Mutating a nanobody against a sigma-70 region 2 protein

The target is an RNA polymerase sigma-70 region 2 domain-containing protein, or possibly one domain of it.

Target sequence: MSRFQKNTTRKEAFKEIIDNYSRKLYCFLRKLGIDHEDIDELIQDVFLKLWRTEIFKSAIDLALYHLTAMHAMVFLEKAMVQVNGLTSKELMIIILKDQEEFNLTQIAQIMTSSVDEIRRIFEWACLRSINRIYKISKYGTHA

Starting nanobody, numbered sequentially like the target: QVQLVESGGGLVQPGRSLRLSCAASGYSFAALILAWYRQAPGKQRELVASIVFYGSPEYADSVKGRFTISRDNGKNTVYLQMNSLKPEDTAVYYCNVEGDEYWGQGTQVTVSS

Predicted complex (target, then binder):
């Protein structure tokens, strides 16, 4: 009886995690430029891996974003020929900071890196991104 | 390409200590979650302890206060300090990286009077 109730409770808690995070992760992957059909497969893999880790309550959102970012990085590196000149890592850090609104400490946790390294990459990537956007928009009357 | 090598097991008397280590190779970045599992003969593999890159470790109730998990983030290496060992701790110990489905050979821990 307790084993049955324990398994049911775990499945119910995990379903809540899926329901609470699926849209957030979907939107994050769309911001990275990943097509919706590829996103469904990526998200399934992330949740399967999270299930296998036998989740602890703390840091669930950082764990989900880490797993999602690492899976997405593999995809981006294979598919990416980019006009903006950013590496996959630079793009990831910019999206996490500016679109997902994580601070640099949280991004360092997600990327399993030092805060100093993340700060350096972010600052340089911002300068390169601004230059690329300015060049892409082409000079003139556009504003 | 991922390889997990557990070490540090052995035969010890009850009340003694062992320190396990696991070297994980083939990663391009540090793992967020590292864990120790154990499997006794005829039983399912069970979680013993886990640690996130910068978070507090978590332990199974049966080992709290006796076992300590730690990691070296620079090397993707995880450790398990096992104090006050009991015959019930006898098992093959395995490390795991981020819920990966691949496992190493494990390291045998035998606690026998």
């Amino acid at each position: 009886m307790s084993r049955f109730q324990k398994n049911t409770t775990r499945k119910e808690a995990f379903k809540e995690i899926i329901d609470n995070y699926s849209r957030k992760l979907y939107c994050f992957l769309r911001k990275l430029g990943i097509d919706h059909e590829d996103i469904d497969e990526l998200i399934q893999d992330v949740f399967l891996k999270l299930w296998r880790t036998e989740i602890f309550k703390s840091a669930i959102d950082l764990a989900l974003y880490h797993l999602t970012a690492m899976h997405a990085m593999v995809f981006l590196e294979k598919a990416m020929v980019q006009v903006n000149g950013l590496t996959s890592k630079e793009l990831m850090i910019i999206i996490l900071k500016d679109q997902e609104e994580f601070n640099l400490t949280q991004i360092a946790q997600i990327m399993t890196s030092s805060v100093d390294e993340i700060r350096r990459i972010f600052e340089w990537a911002c300068l390169r991104s601004i230059n690329r956007i300015y060049k892409i928009s082409k000079y003139g009357t556009h504003a | 390409q991922v390889q997990l090598v557990e070490s540090g097991g052995g035969l010890v008397q009850p009340g003694r200590s062992l320190r396990l280590s696991c070297a994980a190779s083939g990663y391009s970045f540090a793992a967020l979650i590292l864990a120790w599992y154990r499997q006794a003969p005829g039983k399912q593999r069970e979680l013993v302890a886990s640690i996130v890159f910068y978070g507090s470790p978590e332990y199974a109730d049966s080992v709290k206060g006796r076992f300590t998990i730690s990691r070296d983030n620079g090397k993707n290496t995880v450790y398990l300090q096992m104090n006050s060992l009991k015959p019930e701790d006898t098992a093959v110990y395995y490390c795991n990286v981020e819920g990966d489905e691949y496992w190493g050979q494990g390291t045998q821990v035998t606690v026998s009077s």

Nothing here is measured in a lab: every structure and every outcome is a computed prediction.

The first step is E98D, in the binder's CDR3, where E98 hydrogen-bonds to and packs against target H66. Following this mutation, the binder is predicted to hold the target about as tightly as its parent, the starting design, which stays in place. D98 keeps the hydrogen bond and packs against target L67 instead. A carboxylate on a shorter side chain evidently still reaches the histidine.

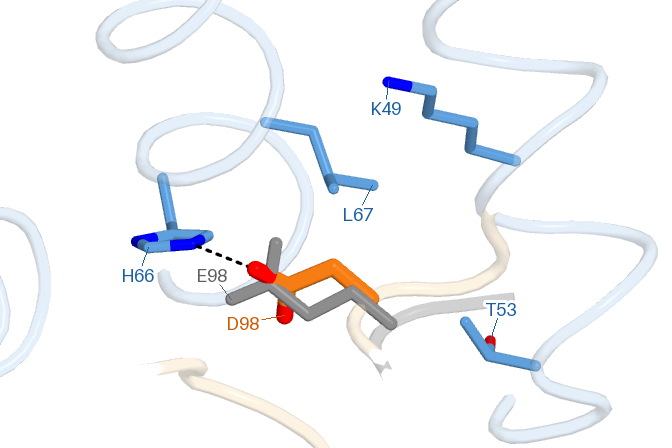
E98D near target K49, T53, H66 and L67, with the old side chain gray, the new one orange and target residues blue. Throughout, dashed lines are the polar contacts of just the one model drawn; the text counts only contacts that most of the models share.

Step two is P57T/E98D/G99R. Binder P57, in CDR2, has no consistent target contact, E98 engages target H66, and G99 grazes target K49, R52 and T53. The modelled interaction is about as strong as before, and the parent stays. The binder sits differently, however: D98 forms a salt bridge with target K49, R99 hydrogen-bonds to the backbone of target T53, and T57 remains out of contact. The new polar contacts may simply offset the lost bond to the histidine.

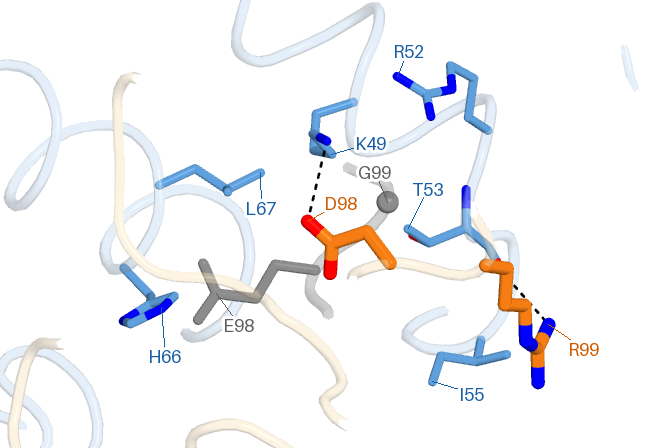
E98D and G99R with target K49, R52, T53 and H66.

Next comes L32N/E98M. Binder L32, in CDR1, lies against target A63, H66 and T112, while E98 bonds to that same histidine. The computed verdict is much worse, and the model finds no reliable placement for the binder. Asparagine puts a polar amide where leucine supplied nonpolar packing, and methionine lacks the carboxylate that bonded to target H66. Either change could be responsible.

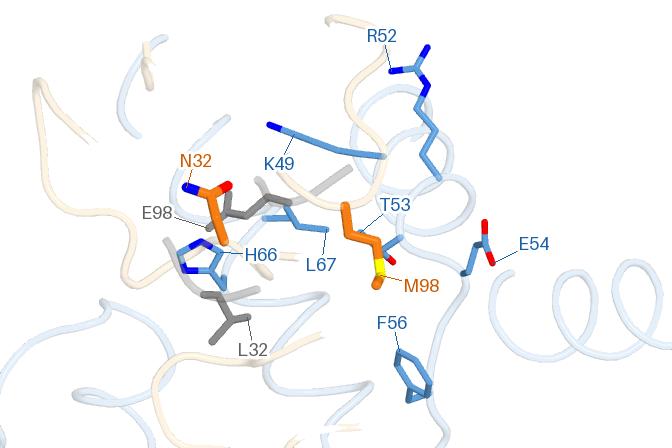
L32N and E98M overlaid on the parent's pose, near target K49, T53, H66 and L67.

Step four, F29L, changes a CDR1 ring that rests on target H66 and M70. Our calculations indicate that it strongly disfavors complex formation, and no dependable pose emerges. Leucine is still hydrophobic but is smaller and not flat, so this parent may rely on the way the ring fits against those helical residues.

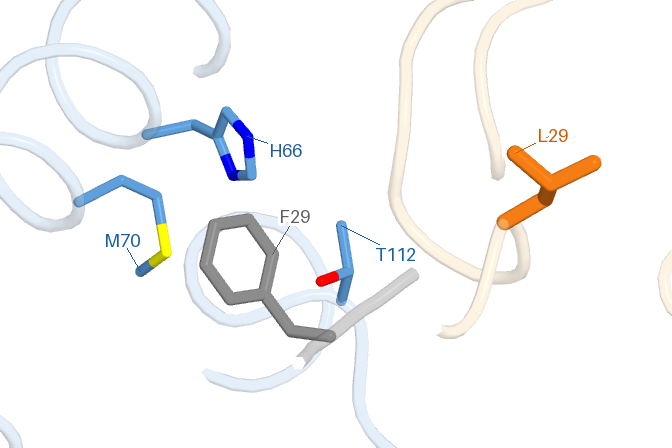
F29L overlaid on the parent's pose, with target H66, M70 and T112.

Step five is E58M, in CDR2, where the glutamate only brushes target K57 and S58. This mutation is predicted to weaken affinity sharply, leaving the binder's position uncertain. Such faint contacts do not explain so large a loss, although a negative charge near the target lysine might matter.

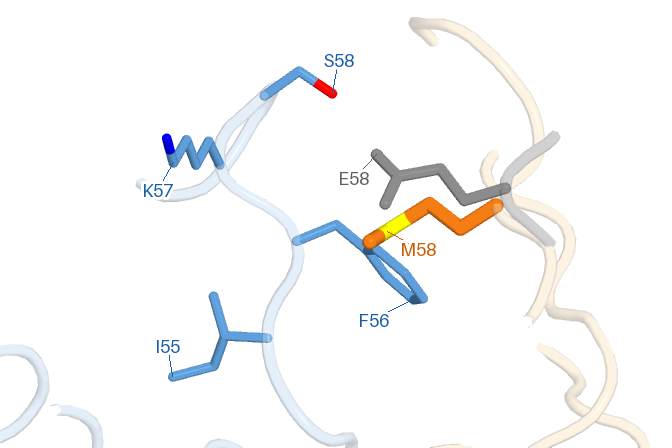
E58M overlaid on the parent's pose, beside target I55, F56, K57 and S58.

In step six, I33N/Y54F, binder I33 in CDR1 starts out against target T53, and binder Y54 in CDR2 against target L62 and Q109. Following these mutations, the binder is expected to bind far less tightly, and the model cannot settle on a complex. One change makes a hydrophobic contact polar and the other removes a hydroxyl. The first looks more drastic, but this step cannot separate them.

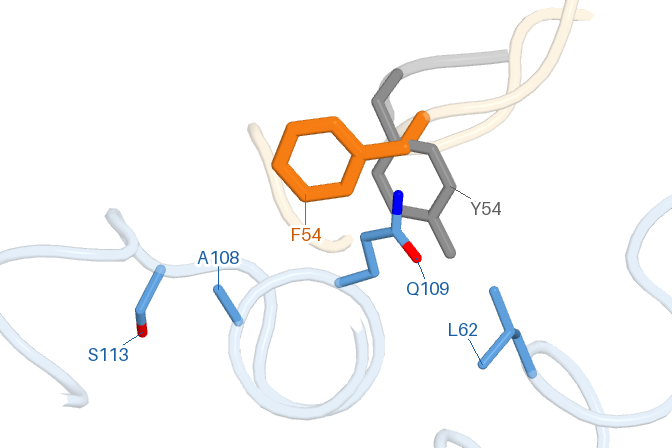
Y54F overlaid on the parent's pose, near target L62, A108, Q109 and S113.

Step seven, L32M/E98T, returns to the two binder residues that share target H66, with the leucine also touching target A63 and T112. The predicted interaction is badly undermined, with no trustworthy pose. Methionine keeps position 32 hydrophobic but is more flexible, while threonine at 98 is short and uncharged. Losing the acid is a plausible cause, though a poorer fit at 32 is possible too.

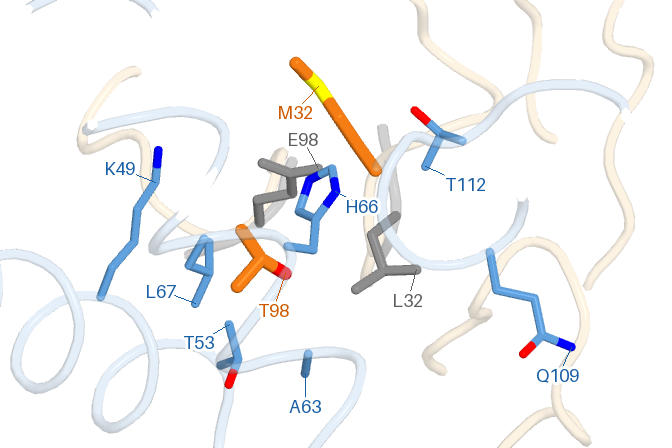
L32M and E98T overlaid on the parent's pose, with target A63, H66, L67 and T112.

Step eight is I33N/E58D/D100N. Binder I33 contacts target T53, E58 skims target K57 and S58, and D100, in CDR3, just reaches target K49. The prediction comes out much worse, again without a credible complex. I33N has now appeared in two large losses, which suggests that this site prefers a nonpolar side chain, but both times other mutations come with it.

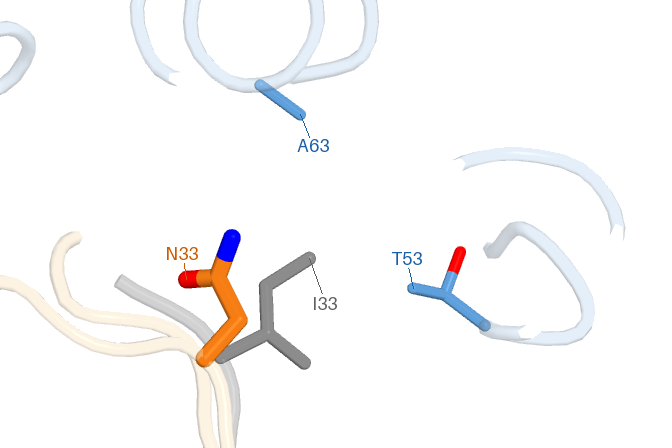
I33N overlaid on the parent's pose, with target T53 and A63.

Step nine is A31P/Y54Q/E98D. Binder A31, in CDR1, grazes target T112, Y54 lies on target L62 and Q109, and E98 bonds to target H66. Our calculations indicate that the combination favors complex formation, and it becomes the parent. D98 keeps the hydrogen bond and packs against target H66 and L67, while P31 and Q54 make only light contact.

Other gains appear at unmutated residues. Binder F29 reaches target A69, and binder L32 adds packing on target L62 and a backbone hydrogen bond to H66. Proline restricts the backbone and may hold CDR1 in a useful shape. E98D alone made no difference, so the other mutations probably contribute, but neither is tested alone.

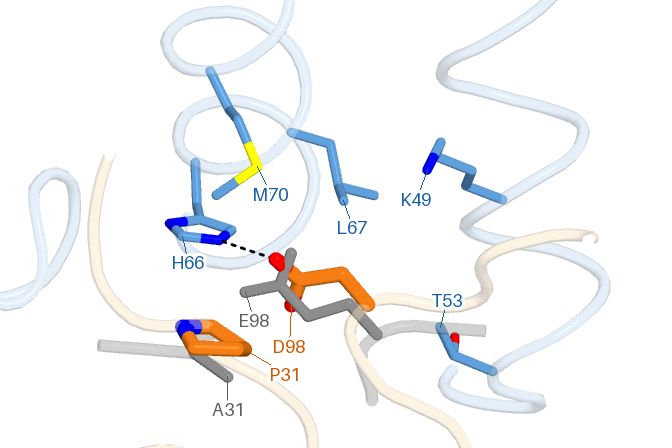
A31P and E98D with target K49, T53, H66, L67 and M70.

Step ten is F29T/P31T. In the new parent, binder F29 spreads across target H66, A69, M70, M73 and M111, and P31 lightly touches target H66 and T112. These mutations leave predicted affinity about where it is, so the parent is retained. T29 has no lasting contact and T31 only grazes target T112. Binder A30 loses its backbone bond to target T112, and L32 leaves target L62 and A63.

Meanwhile, binder I33 gains target A63 and L67, and binder Y37 bonds to the backbone of target T53. These gains may compensate for the losses. Set beside F29L, the result suggests that the need for the ring depends on the rest of the binder.

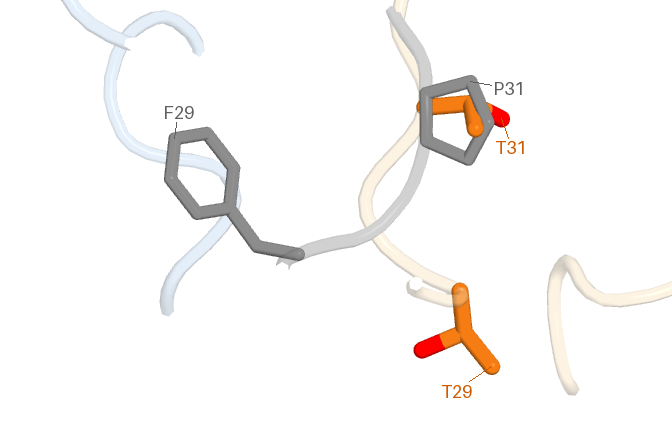
F29T and P31T, with the parent overlaid on the new pose and no target residue close enough to draw.

Step eleven is A30T/D100N. Binder A30, in CDR1, makes a backbone hydrogen bond to target T112, and D100 lies at the edge of target K49 and R52. Following these mutations, the binder is predicted to bind more tightly, and this design takes over as parent. T30 keeps the bond and also packs against target T112, while N100 only skims target R52.

Binder Y37, in the framework, gains packing and a hydrogen bond to the backbone of target T53, and binder E58 bonds to target S58. Binder F29 gives up target H66, A69 and M111. Threonine's extra bulk offers a reasonable explanation, though the credit cannot be divided between the two mutations.

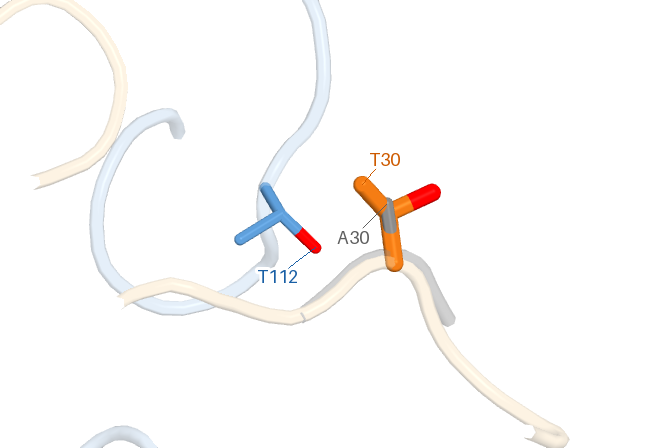
A30T beside target T112.

Step twelve is V52L, at a CDR2 position with no regular target contact. The modelled interaction is reinforced, and the mutation is carried into the parent. L52 reaches just far enough to brush target A59, L62 and Q109. Binder L32 trades target A63 and T112 for Q109, binder Q54 gains a backbone hydrogen bond to target Q109, and framework Q44 meets target R3. The longer side chain probably fills a little space and helps its neighbors settle, since its own contacts are slight.

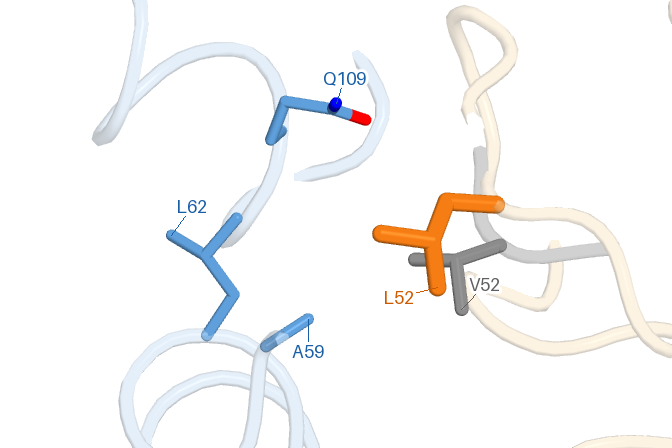
V52L with target A59, L62 and Q109.

Step thirteen is D98S/G99L. Binder D98 bonds to target H66 and lies against L67, and G99 makes a backbone hydrogen bond to target R52. The computed outcome is far worse, with no well-defined pose. Serine removes the charge and shortens the reach, while leucine may crowd the loop or restrict a backbone shape that glycine allows. Arginine was tolerated at 99 in step two, though in another pose, so bulk alone need not be the problem.

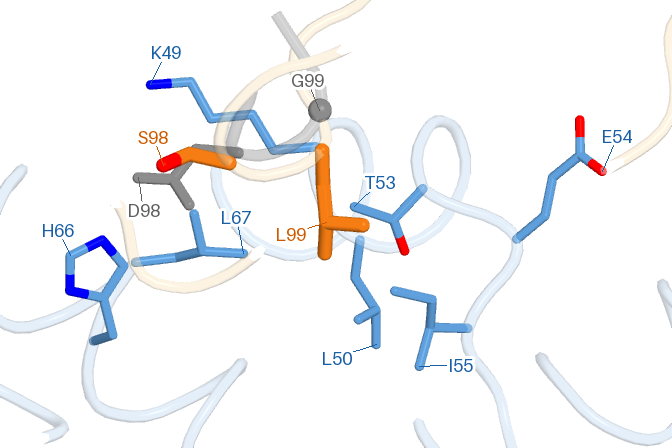
D98S and G99L overlaid on the parent's pose, near target K49, T53, H66 and L67.

Step fourteen is L32W/D98K. Binder L32 now sits against target L62, H66 and Q109, with a backbone bond to H66, and D98 also bonds to that histidine. Our calculations indicate that the pair strongly disfavors the complex, and the binder has no convincing placement. Tryptophan may be too large for the leucine's space, and lysine reverses the charge at 98. Either could disrupt the contacts around target H66.

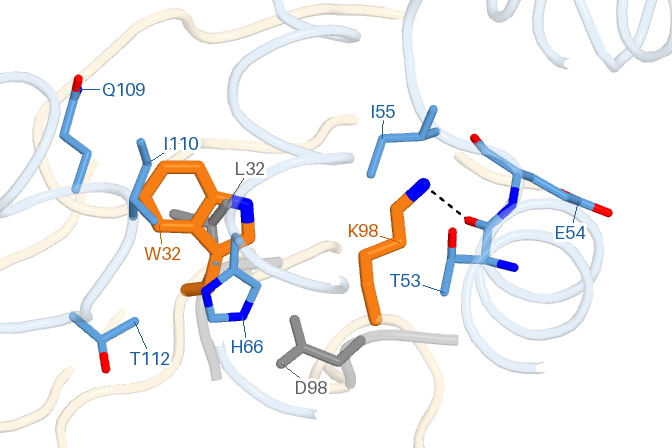
L32W and D98K with target T53, H66, Q109 and T112.

Step fifteen is I33L, where the binder's isoleucine rests on target A63. The mutation greatly weakens predicted affinity, and the parent stays. L33 lies against target T53 instead, and binder L32 takes up target A63. In the framework, Y37 loses its packing on target E54, L47 loses its backbone bond to that residue, and Q44 leaves target R3. Leucine and isoleucine are the same size but branch at different carbons, so shape probably matters here as well as hydrophobicity.

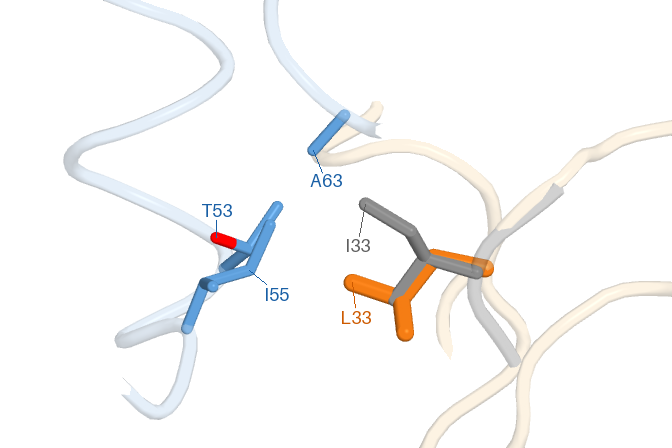
I33L with target T53, I55 and A63.

The best design overall is the one from step twelve, carrying A30T/A31P/V52L/Y54Q/E98D/D100N. It is predicted to bind far better than the starting nanobody, and its interface is modelled with confidence.

Final sequence: QVQLVESGGGLVQPGRSLRLSCAASGYSFTPLILAWYRQAPGKQRELVASILFQGSPEYADSVKGRFTISRDNGKNTVYLQMNSLKPEDTAVYYCNVDGNEYWGQGTQVTVSS

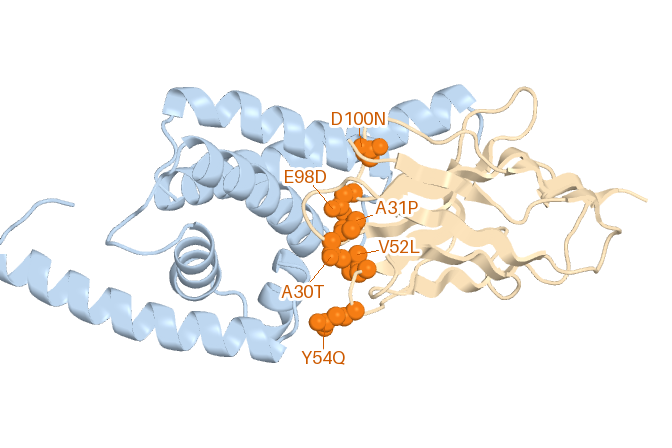
The final complex, with the target pale blue, the binder pale orange and side chains that differ from the start as orange spheres.

For this target, the predictions favor a binder that engages target H66 with both leucine at 32 and an acid at 98, with isoleucine at 33 against target A63. At the target's Q109 to S113 stretch, they favor binder T30, F53 and Q54, supported by leucine at 52. Proline at 31 and asparagine at 100 belong to improved combinations, but their individual value is unknown. Binder Y37, L47, G99 and E101 hold the target's R52 to E54 segment through packing and backbone hydrogen bonds, and binder E58 bonds to target S58. Phenylalanine at 29, on target M70, is worth keeping, although one variant manages without it.

The clearest changes to avoid are F29L, E58M and I33L, each predicted to be very costly alone in the parent where it is tried. The predictions also argue against replacing L32, making position 33 polar or removing the acid at 98, though that evidence comes only from combined mutations.